Mutational analysis of an antibody Fv designed against a bacterial acyltransferase

The target was a bacterial acyltransferase: MMARLISSRLWFAQLILRLLPETRCFRFKRSLLCFAGAEVAADTRICSSASVLGSGSLEIGSDTWIGHQVLIVASASVSIGSYVDIGPRVFIGTGSHEIDSEDLRSAGKGVSSPIVIEDGAWIGAGAMIMPGVTIGTKAVVGAGALVRGDVTPRSIVVGVPAREVGTIDDKKDIL

The starting Fv, numbered sequentially along its heavy (H:) and light (L:) chains, was: VH: QVQLVQSGAEVKKPGASVKVSCKASGYSSTLRGISWVRQAPGQGLEWMGVIKLDGSTEYAQKLQGRVTMTTDTSTSTAYMELRSLRSDDTAVYYCAREENSSLAVWGQGTTVTVSS VL: DIQMTQSPSSLSASVGDRVTITCRASEDVKYYLSWYQQKPGKAPKLLIYAGDLLATGVPSRFSGSGSGTDFTLTISSLQPEDFATYYCQQSYKLSTFGQGTKLEIK

Here is the predicted structure of the unmutated complex.
């Protein structure tokens, strides 16, 4: 059974978390999120201003950085690997809506799809990771990128919508 | 630490079916994508298919139509059913948990013997 | 299906030797390549993922290199416990394994 987020515990954990220094007390912050039903491995550091929503599952590997004001909406499962760096204001959202052309609201039936961010990935500030996306091992997502599709290992994607511009093996000329 | 524990050895006749279970356990027991791999005696590894986190499946082309992979998330158990068994289906059957598009954690294996 | 061809099929070496095993894919598999070690009667064990990343707990004498179609597993200084069969696997499309390379003591 996957551990699931428990909304009452998550609310309480985040109330406490917002009282803590942004870049300190990382062990206690991990304990708070684990109390709420997340699985967070050792040496992972989570900024106090990061937010977690949803009643799905959240798993974070070891030695991962969750930056300032990151928003994780785990309506479905979110799996973040080890040695991942998630920059400030990154959005990771598993939920969406079907487009409804018939009724009063364009946002129709709610849908959700899991997100996977594999080991060693680097997600630039302000990037948006859309439902059902897998970010491959050591991939780089440029700041502000809108990622609507899978990102292959070691590739560098940028833009809205994100497009591959190279690999980390071609490295310094792209960043 | 996640462990995968498989059901016990089975002996079957040609034409029968077998259903092998794979239970995930341990502190971080999450039922990620589960692949099934078999190994006939003295042979190499043969990938059979995967059931992904969203419940979708992909099967090796040679086995399409004969194999079904399912999960029961309430028990953290994956199942592989192989139908219309033949003698060349005699093998050790492994389940393995996917991490980073690779098979990071393996079950102990289940021997299936198909003999008339 | 993408075919994975390992070379050599078997290899004899002595403790301390540098050993190289290659794996060739029939199509570009990007970096979706992993290496496994299997000892008789045991399940395989992941050594290398994503072409060159070392799995947790695997000694640093193991290394992977390559991308696309040509991949290499290297053991820099062979130890007694390294005598086993080694497999490569692609996971870019419907996954396939190489046929295996048996590494034996000389």
């Amino acid at each position: 059974m996957m551990a699931r987020l428990i909304s009452s515990r998550l609310w309480f954990a985040q109330l406490i978390l917002r009282l803590l220094p942004e870049t300190r007390c990382f062990r206690f912050k991990r304990s708070l999120l684990c109390f709420a039903g997340a699985e967070v491995a050792a040496d992972t550091r989570i900024c106090s201003s990061a937010s977690v929503l949803g009643s799905g599952s959240l798993e974070i590997g070891s030695d991962t950085w969750i930056g300032h004001q990151v928003l994780i909406v785990a309506s479905a499962s979110v799996s973040i690997g080890s040695y991942v760096d998630i920059g400030p204001r990154v959005f990771i959202g598993t939920g969406s809506h079907e487009i409804d052309s018939e009724d009063l609201r364009s946002a129709g039936k709610g849908v959700s799809s899991p997100i996977v961010i594999e080991d060693g990935a680097w997600i630039g500030a302000g990037a948006m990771i859309m439902p059902g996306v897998t970010i491959g091992t050591k991939a780089v997502v440029g700041a502000g990128a809108l990622v609507r599709g899978d990102v292959t290992p070691r590739s560098i994607v940028v833009g809205v919508p994100a497009r591959e511009v190279g690999t980390i093996d071609d490295k310094k000329d792209i960043l | 630490q996640v462990q995968l524990v498989q059901s016990g050895a089975e002996v079957k006749k040609p034409g029968a079916s077998v259903k092998v279970s794979c239970k995930a356990s341990g502190y971080s027991s999450t039922l990620r994508g589960i692949s099934w791999v078999r190994q006939a005696p003295g042979q190499g590894l043969e990938w059979m298919g995967v059931i992904k986190l969203d419940g979708s499946t992909e099967y090796a082309q040679k086995l399409q139509g004969r194999v079904t992979m399912t999960t029961d998330t309430s028990t953290s158990t994956a199942y592989m059913e192989l139908r219309s068994l033949r003698s060349d289906d005699t093998a050790v059957y492994y389940c393995a948990r996917e991490e980073n598009s690779s098979l990071a954690v393996w079950g102990q294996g289940t021997t299936v013997t198909v003999s008339s | 299906d993408i075919q994975m061809t390992q070379s050599p099929s078997s290899l004899s070496a002595s403790v301390g030797d540098r050993v190289t095993i290659t794996c060739r894919a029939s199509e570009d598999v990007k970096y979706y390549l992993s290496w496994y070690q299997q000892k008789p009667g045991k399940a395989p064990k992941l050594l290398i993922y994503a072409g060159d990343l070392l799995a947790t707990g695997v000694p640093s004498r193991f290394s992977g290199s390559g991308s696309g179609t040509d991949f290499t597993l290297t053991i820099s200084s062979l130890q007694p416990e390294d005598f086993a069969t080694y497999y490569c696997q692609q996971s870019y499309k419907l996954s396939t394994f190489g046929q295996g390379t048996k590494l034996e003591i000389k």

All structures and effects on binding described here were predicted by computation, not measured.

In the variant combining H:S28N, H:D54L, L:Y31E and L:D52I, the predicted interaction with the target was greatly weakened. No reliable binding mode emerged, and the starting design remained the current lead. L:Asp52 in CDR-L2 had formed a salt bridge with target Arg154, while L:Tyr31 in CDR-L1 had lain against that arginine and hydrogen-bonded to target Asp169. Isoleucine cannot form the salt bridge and glutamate might repel Asp169, although the heavy-chain mutations may also have contributed.

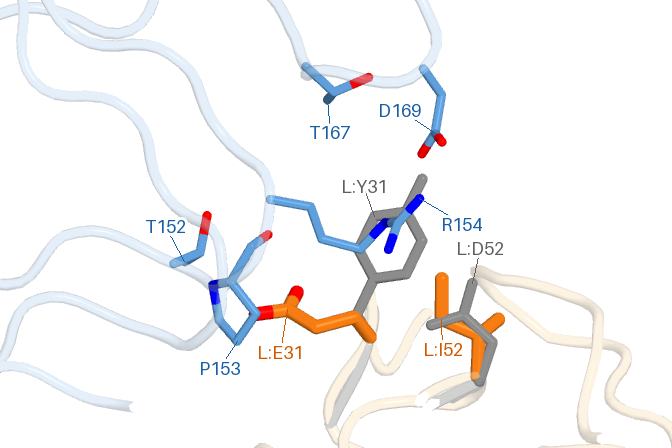
L:Y31E and L:D52I overlaid on the earlier pose, with old side chains in gray, new ones in orange and target residues, including Arg154 and Asp169, in blue. Throughout, dashed lines are the polar contacts of just the one model drawn; only those that persist from model to model count as bonds in the text.

With H:R32L in CDR-H1, the modelled association seemed to improve, and this variant became the current lead. The arginine had made a salt bridge with target Glu59 and a hydrogen bond to Ser79, whereas leucine only grazed both. Nearby, H:Tyr27 gained packing against target Glu39. The arginine's polar contacts may not have repaid the cost of removing water from its charge.

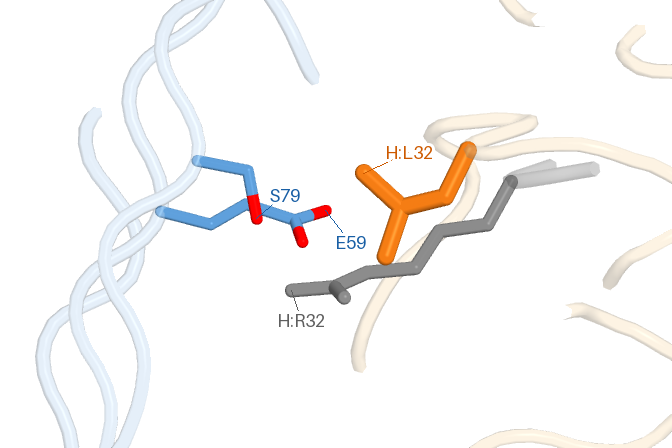
H:R32L beside target Glu59 and Ser79.

For H:N100S, H:S101A and L:D52Y, the computed verdict was a large loss, with no dependable placement of the Fv. In CDR-H3, H:Asn100 had hydrogen-bonded to the backbone and side chain of target Asp119, and H:Ser101 had bonded to Glu118. A shorter serine might not reach Asp119, alanine lacks a hydroxyl, and tyrosine lacks the charge to pair with target Arg154. Any of these could have been responsible.

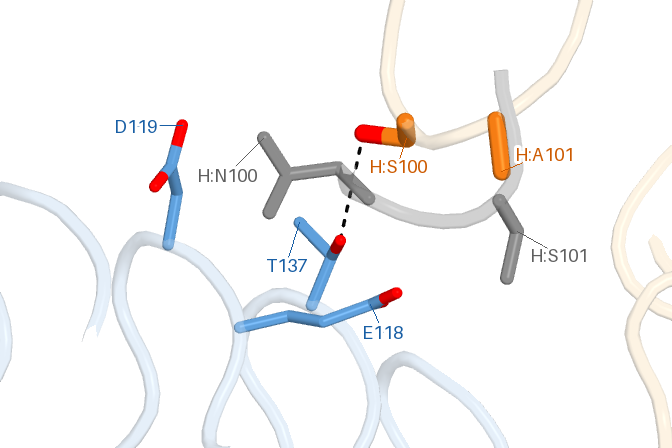
H:N100S and H:S101A with target Glu118, Asp119 and Thr137.

The predicted effect of H:S28G, H:L32R and L:Y32I was weaker binding. The Fv shifted, and the restored H:Arg32 contacted target Ser79 and Val116 and formed a salt bridge with Glu118, while H:Ser101 lost its hydrogen bonds to that glutamate. In CDR-L1, isoleucine kept the tyrosine's packing against target Pro153 but not Thr152. The new contacts apparently did not make up for those lost.

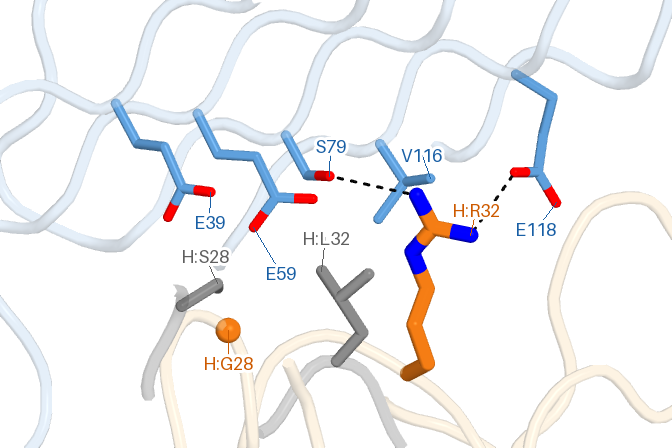
H:L32R and H:S28G with target Glu39, Glu59, Ser79, Val116 and Glu118.

Following H:S28T, H:E99K and L:L94P, the target was expected to be bound better than by the current lead, and all three mutations were carried forward. In CDR-H1, H:Thr28 kept the serine's marginal contact with target Glu39 and also brushed the target's N-terminus, where H:Ser76 gained a hydrogen bond to the Met1 backbone. H:Lys99 in CDR-H3 just reached target Glu59, so the charge reversal may have suited this acidic surface. Neither leucine nor proline at L:94 in CDR-L3 made a lasting contact.

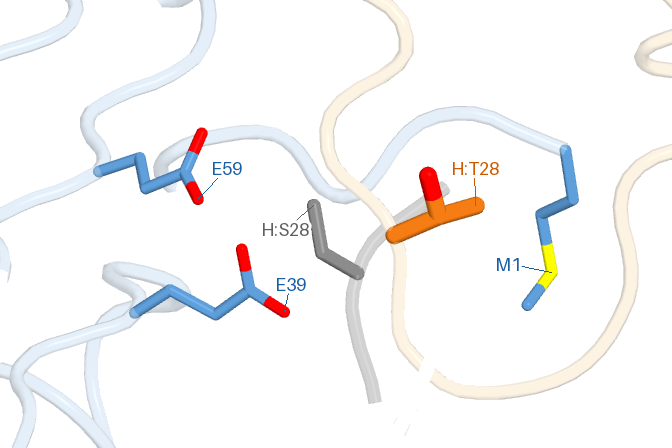
H:S28T with target Met1, Glu39 and Glu59.

In the variant carrying H:L53P, L:Y32L and L:P94L, the computed interaction was much weakened, and the complex could not be modelled with confidence. Leucine removed the L:Tyr32 ring that had rested on target Thr152 and Pro153. H:Leu53 had made only marginal contacts, but proline may have distorted CDR-H2. The separate effects were not resolved.

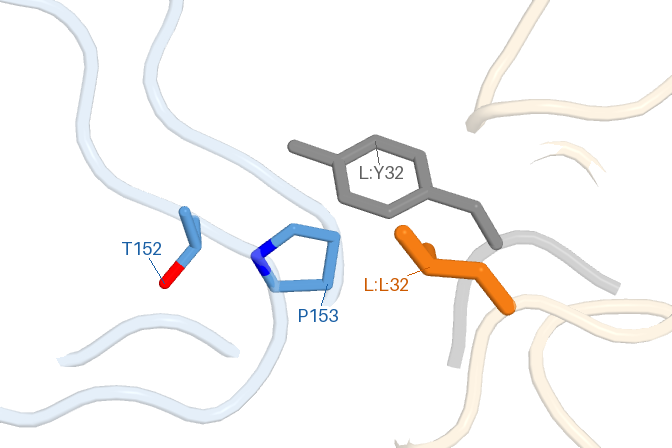
L:Y32L beside target Thr152 and Pro153.

With H:L31M, H:D54N, L:Y31W and L:A50G, the predicted association appeared to improve, making this the current lead. L:Trp31 still packed against target Arg154, a pairing that suits a broad aromatic ring, but gave up the hydrogen bond to Asp169. L:Gly50 in CDR-L2 touched target Thr137 less than alanine had. L:Lys30 gained packing against target Thr152, and L:Asp52 added a salt bridge with Lys138.

On the heavy chain, H:Asn54 came just within reach of target Pro114, and H:Met31 lost the leucine's packing against Ser77 and Ser79. The H:Ser76 hydrogen bond and a salt bridge from H:Arg97 to target Glu59 also disappeared. A better light-chain fit may have outweighed these losses, but no single mutation could be credited.

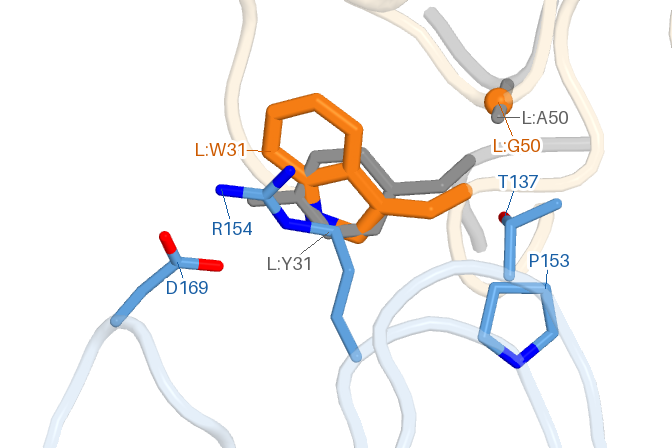
L:Y31W and L:A50G with target Thr137, Pro153, Arg154 and Asp169.

The combination of H:S29V, L:G50R and L:Y92M was scored as a large predicted loss and yielded no trustworthy pose. All three original residues had met the target only lightly. A bulky, positive arginine at L:50 could have crowded target Thr137 and repelled Lys138, though it was not tested alone.

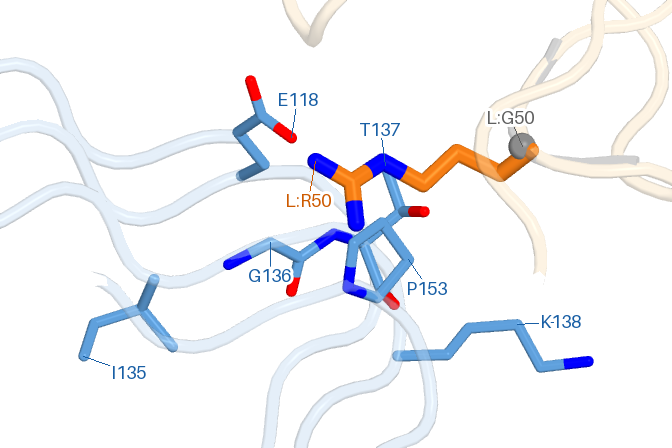
L:G50R overlaid on the earlier pose, near target Glu118, Thr137, Lys138 and Pro153.

The expected effect of H:S29R, H:T30E, L:W31Y and L:Y92F was that binding became weaker. H:Thr30 had grazed target Met2, and its replacement put a negative charge near Glu59, a plausible source of repulsion. H:Arg29 made only faint contacts, and L:Phe92 lost a marginal one with target Thr152. L:Tyr31 regained the hydrogen bond to target Asp169, but the contacts of L:Lys30 with Thr152 and L:Asp52 with Lys138 were lost.

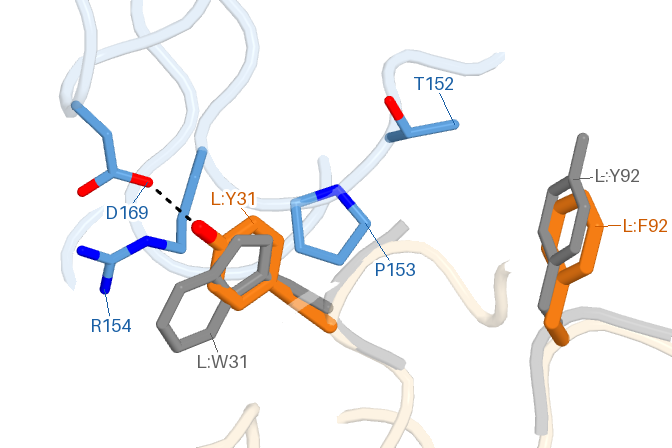
L:W31Y and L:Y92F with target Thr152, Pro153, Arg154 and Asp169.

Following H:Y27H, H:S101L and L:G50A, the target was predicted to be bound far worse than by the current lead, with no well-defined complex. H:Tyr27 had only skimmed target Met1, and earlier leads had tolerated alanine at L:50. The likeliest cause was therefore the replacement of the H:Ser101 hydroxyl with a larger, nonpolar group beside target Glu118.

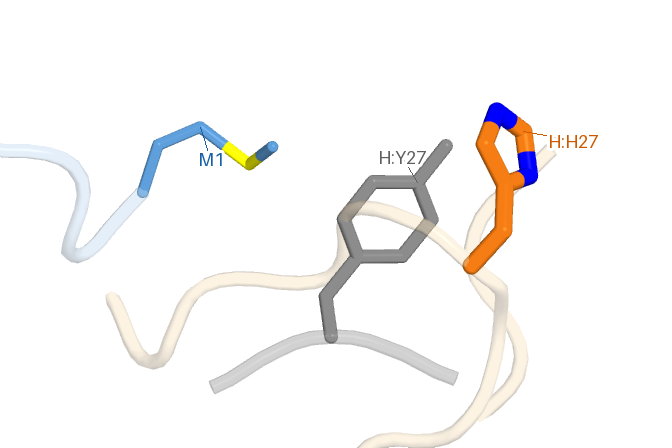
H:Y27H overlaid on the earlier pose, near target Met1.

In the L:Y32S variant, the modelled interaction was sharply weakened. Serine made no stable contact where tyrosine had covered target Thr152 and Pro153. The Fv moved, losing a hydrogen bond from H:Ser101 to target Glu118, the L:Lys30 packing and the salt bridge to Lys138. New bonds from H:Thr30 and H:Arg97 to target Glu59 did not compensate. This single mutation suggested that the tyrosine helped to position the wider interface.

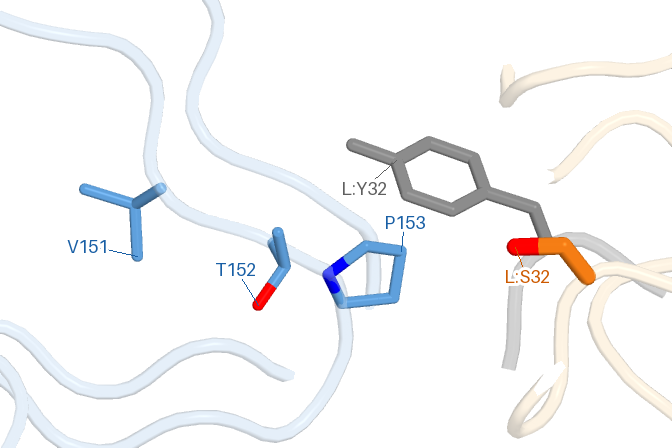
L:Y32S with target Val151, Thr152 and Pro153.

With H:S29F, L:K30Y and L:W31K, the computed association deteriorated severely, and no convincing pose was found. Lysine at L:31 would have replaced aromatic packing against target Arg154 with a like charge. The new rings at L:30 and H:29 may also have fitted poorly near target Thr152 and Met2, respectively.

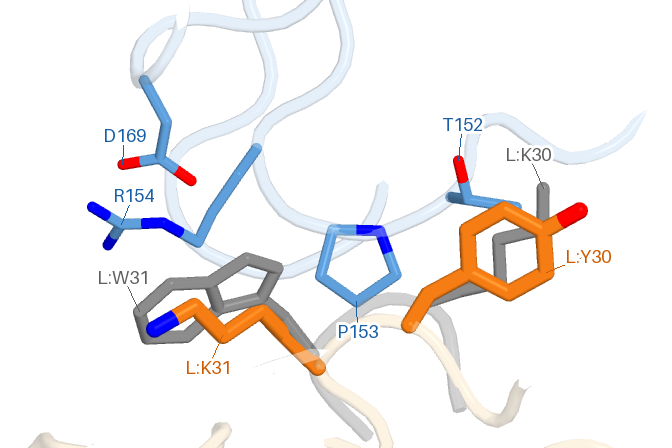
L:W31K and L:K30Y with target Thr152, Pro153, Arg154 and Asp169.

For H:Y27E, H:S29G, H:N100Q and L:Y49K, the predicted verdict was a large loss, and the binding mode was left uncertain. The two CDR-H1 residues had been peripheral, whereas H:Asn100 and the framework residue L:Tyr49 had both hydrogen-bonded to target Asp119 and packed against it and Thr137. The longer glutamine and flexible lysine may have failed to reproduce that geometry, although both can donate hydrogen bonds.

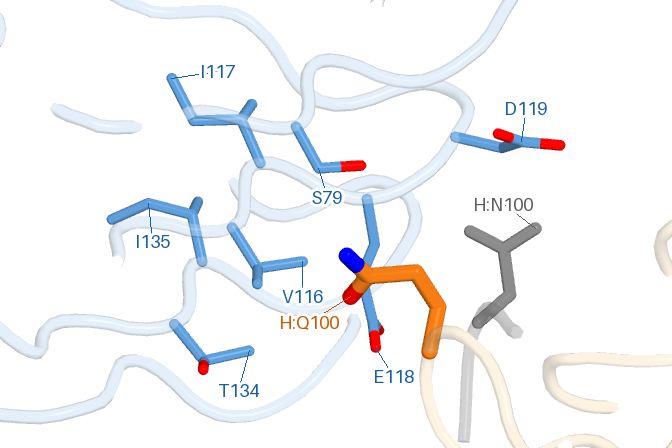
H:N100Q overlaid on the earlier pose, among target residues including Glu118 and Asp119.

The expected effect of L:Y49A was much weaker binding, and the Fv could not be placed reliably. Alanine lacks both the hydroxyl that had bonded to target Asp119 and the ring that had lain against Asp119 and Thr137. Made alone, this mutation showed that the modelled interface depended on a framework residue.

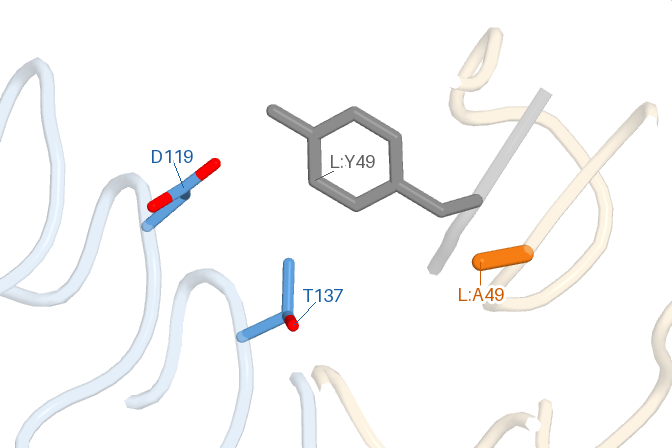
L:Y49A beside target Asp119 and Thr137.

The best design carried H:S28T, H:L31M, H:R32L, H:D54N, H:E99K, L:Y31W, L:A50G and L:L94P. Its interface was modelled confidently, and it was predicted to bind far better than the starting Fv. Its sequence was: VH: QVQLVQSGAEVKKPGASVKVSCKASGYTSTMLGISWVRQAPGQGLEWMGVIKLNGSTEYAQKLQGRVTMTTDTSTSTAYMELRSLRSDDTAVYYCAREKNSSLAVWGQGTTVTVSS VL: DIQMTQSPSSLSASVGDRVTITCRASEDVKWYLSWYQQKPGKAPKLLIYGGDLLATGVPSRFSGSGSGTDFTLTISSLQPEDFATYYCQQSYKPSTFGQGTKLEIK

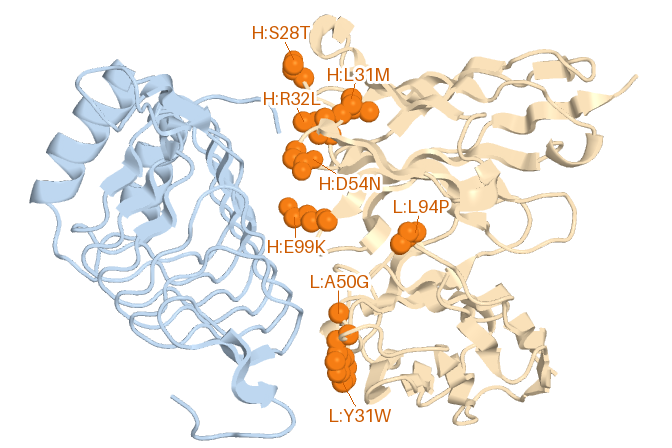
The final complex, with the target in pale blue, the Fv in pale orange and side chains that differ from the start as orange spheres.

Overall, the predictions favored tyrosine at L:32, against target Thr152 and Pro153, and at L:49, against Asp119 and Thr137, each supported by a single mutation. Contacts and combined mutations pointed less directly to compact hydrogen-bonding residues, H:Asn100 and H:Ser101, at target Glu118 and Asp119. They also favored an aromatic ring at L:31 against target Arg154, an acid at L:52 between Lys138 and Arg154, and a small residue at L:50. L:Leu53 packed against target Thr137 and Lys138 but was never varied. Leucine was preferred to arginine at H:32, and salt bridges to target Glu59 were dispensable. The predictions argued against shrinking either key tyrosine and, more tentatively, against bulk at L:50 or H:101, an acid beside target Glu59, or a positive charge facing Lys138 or Arg154.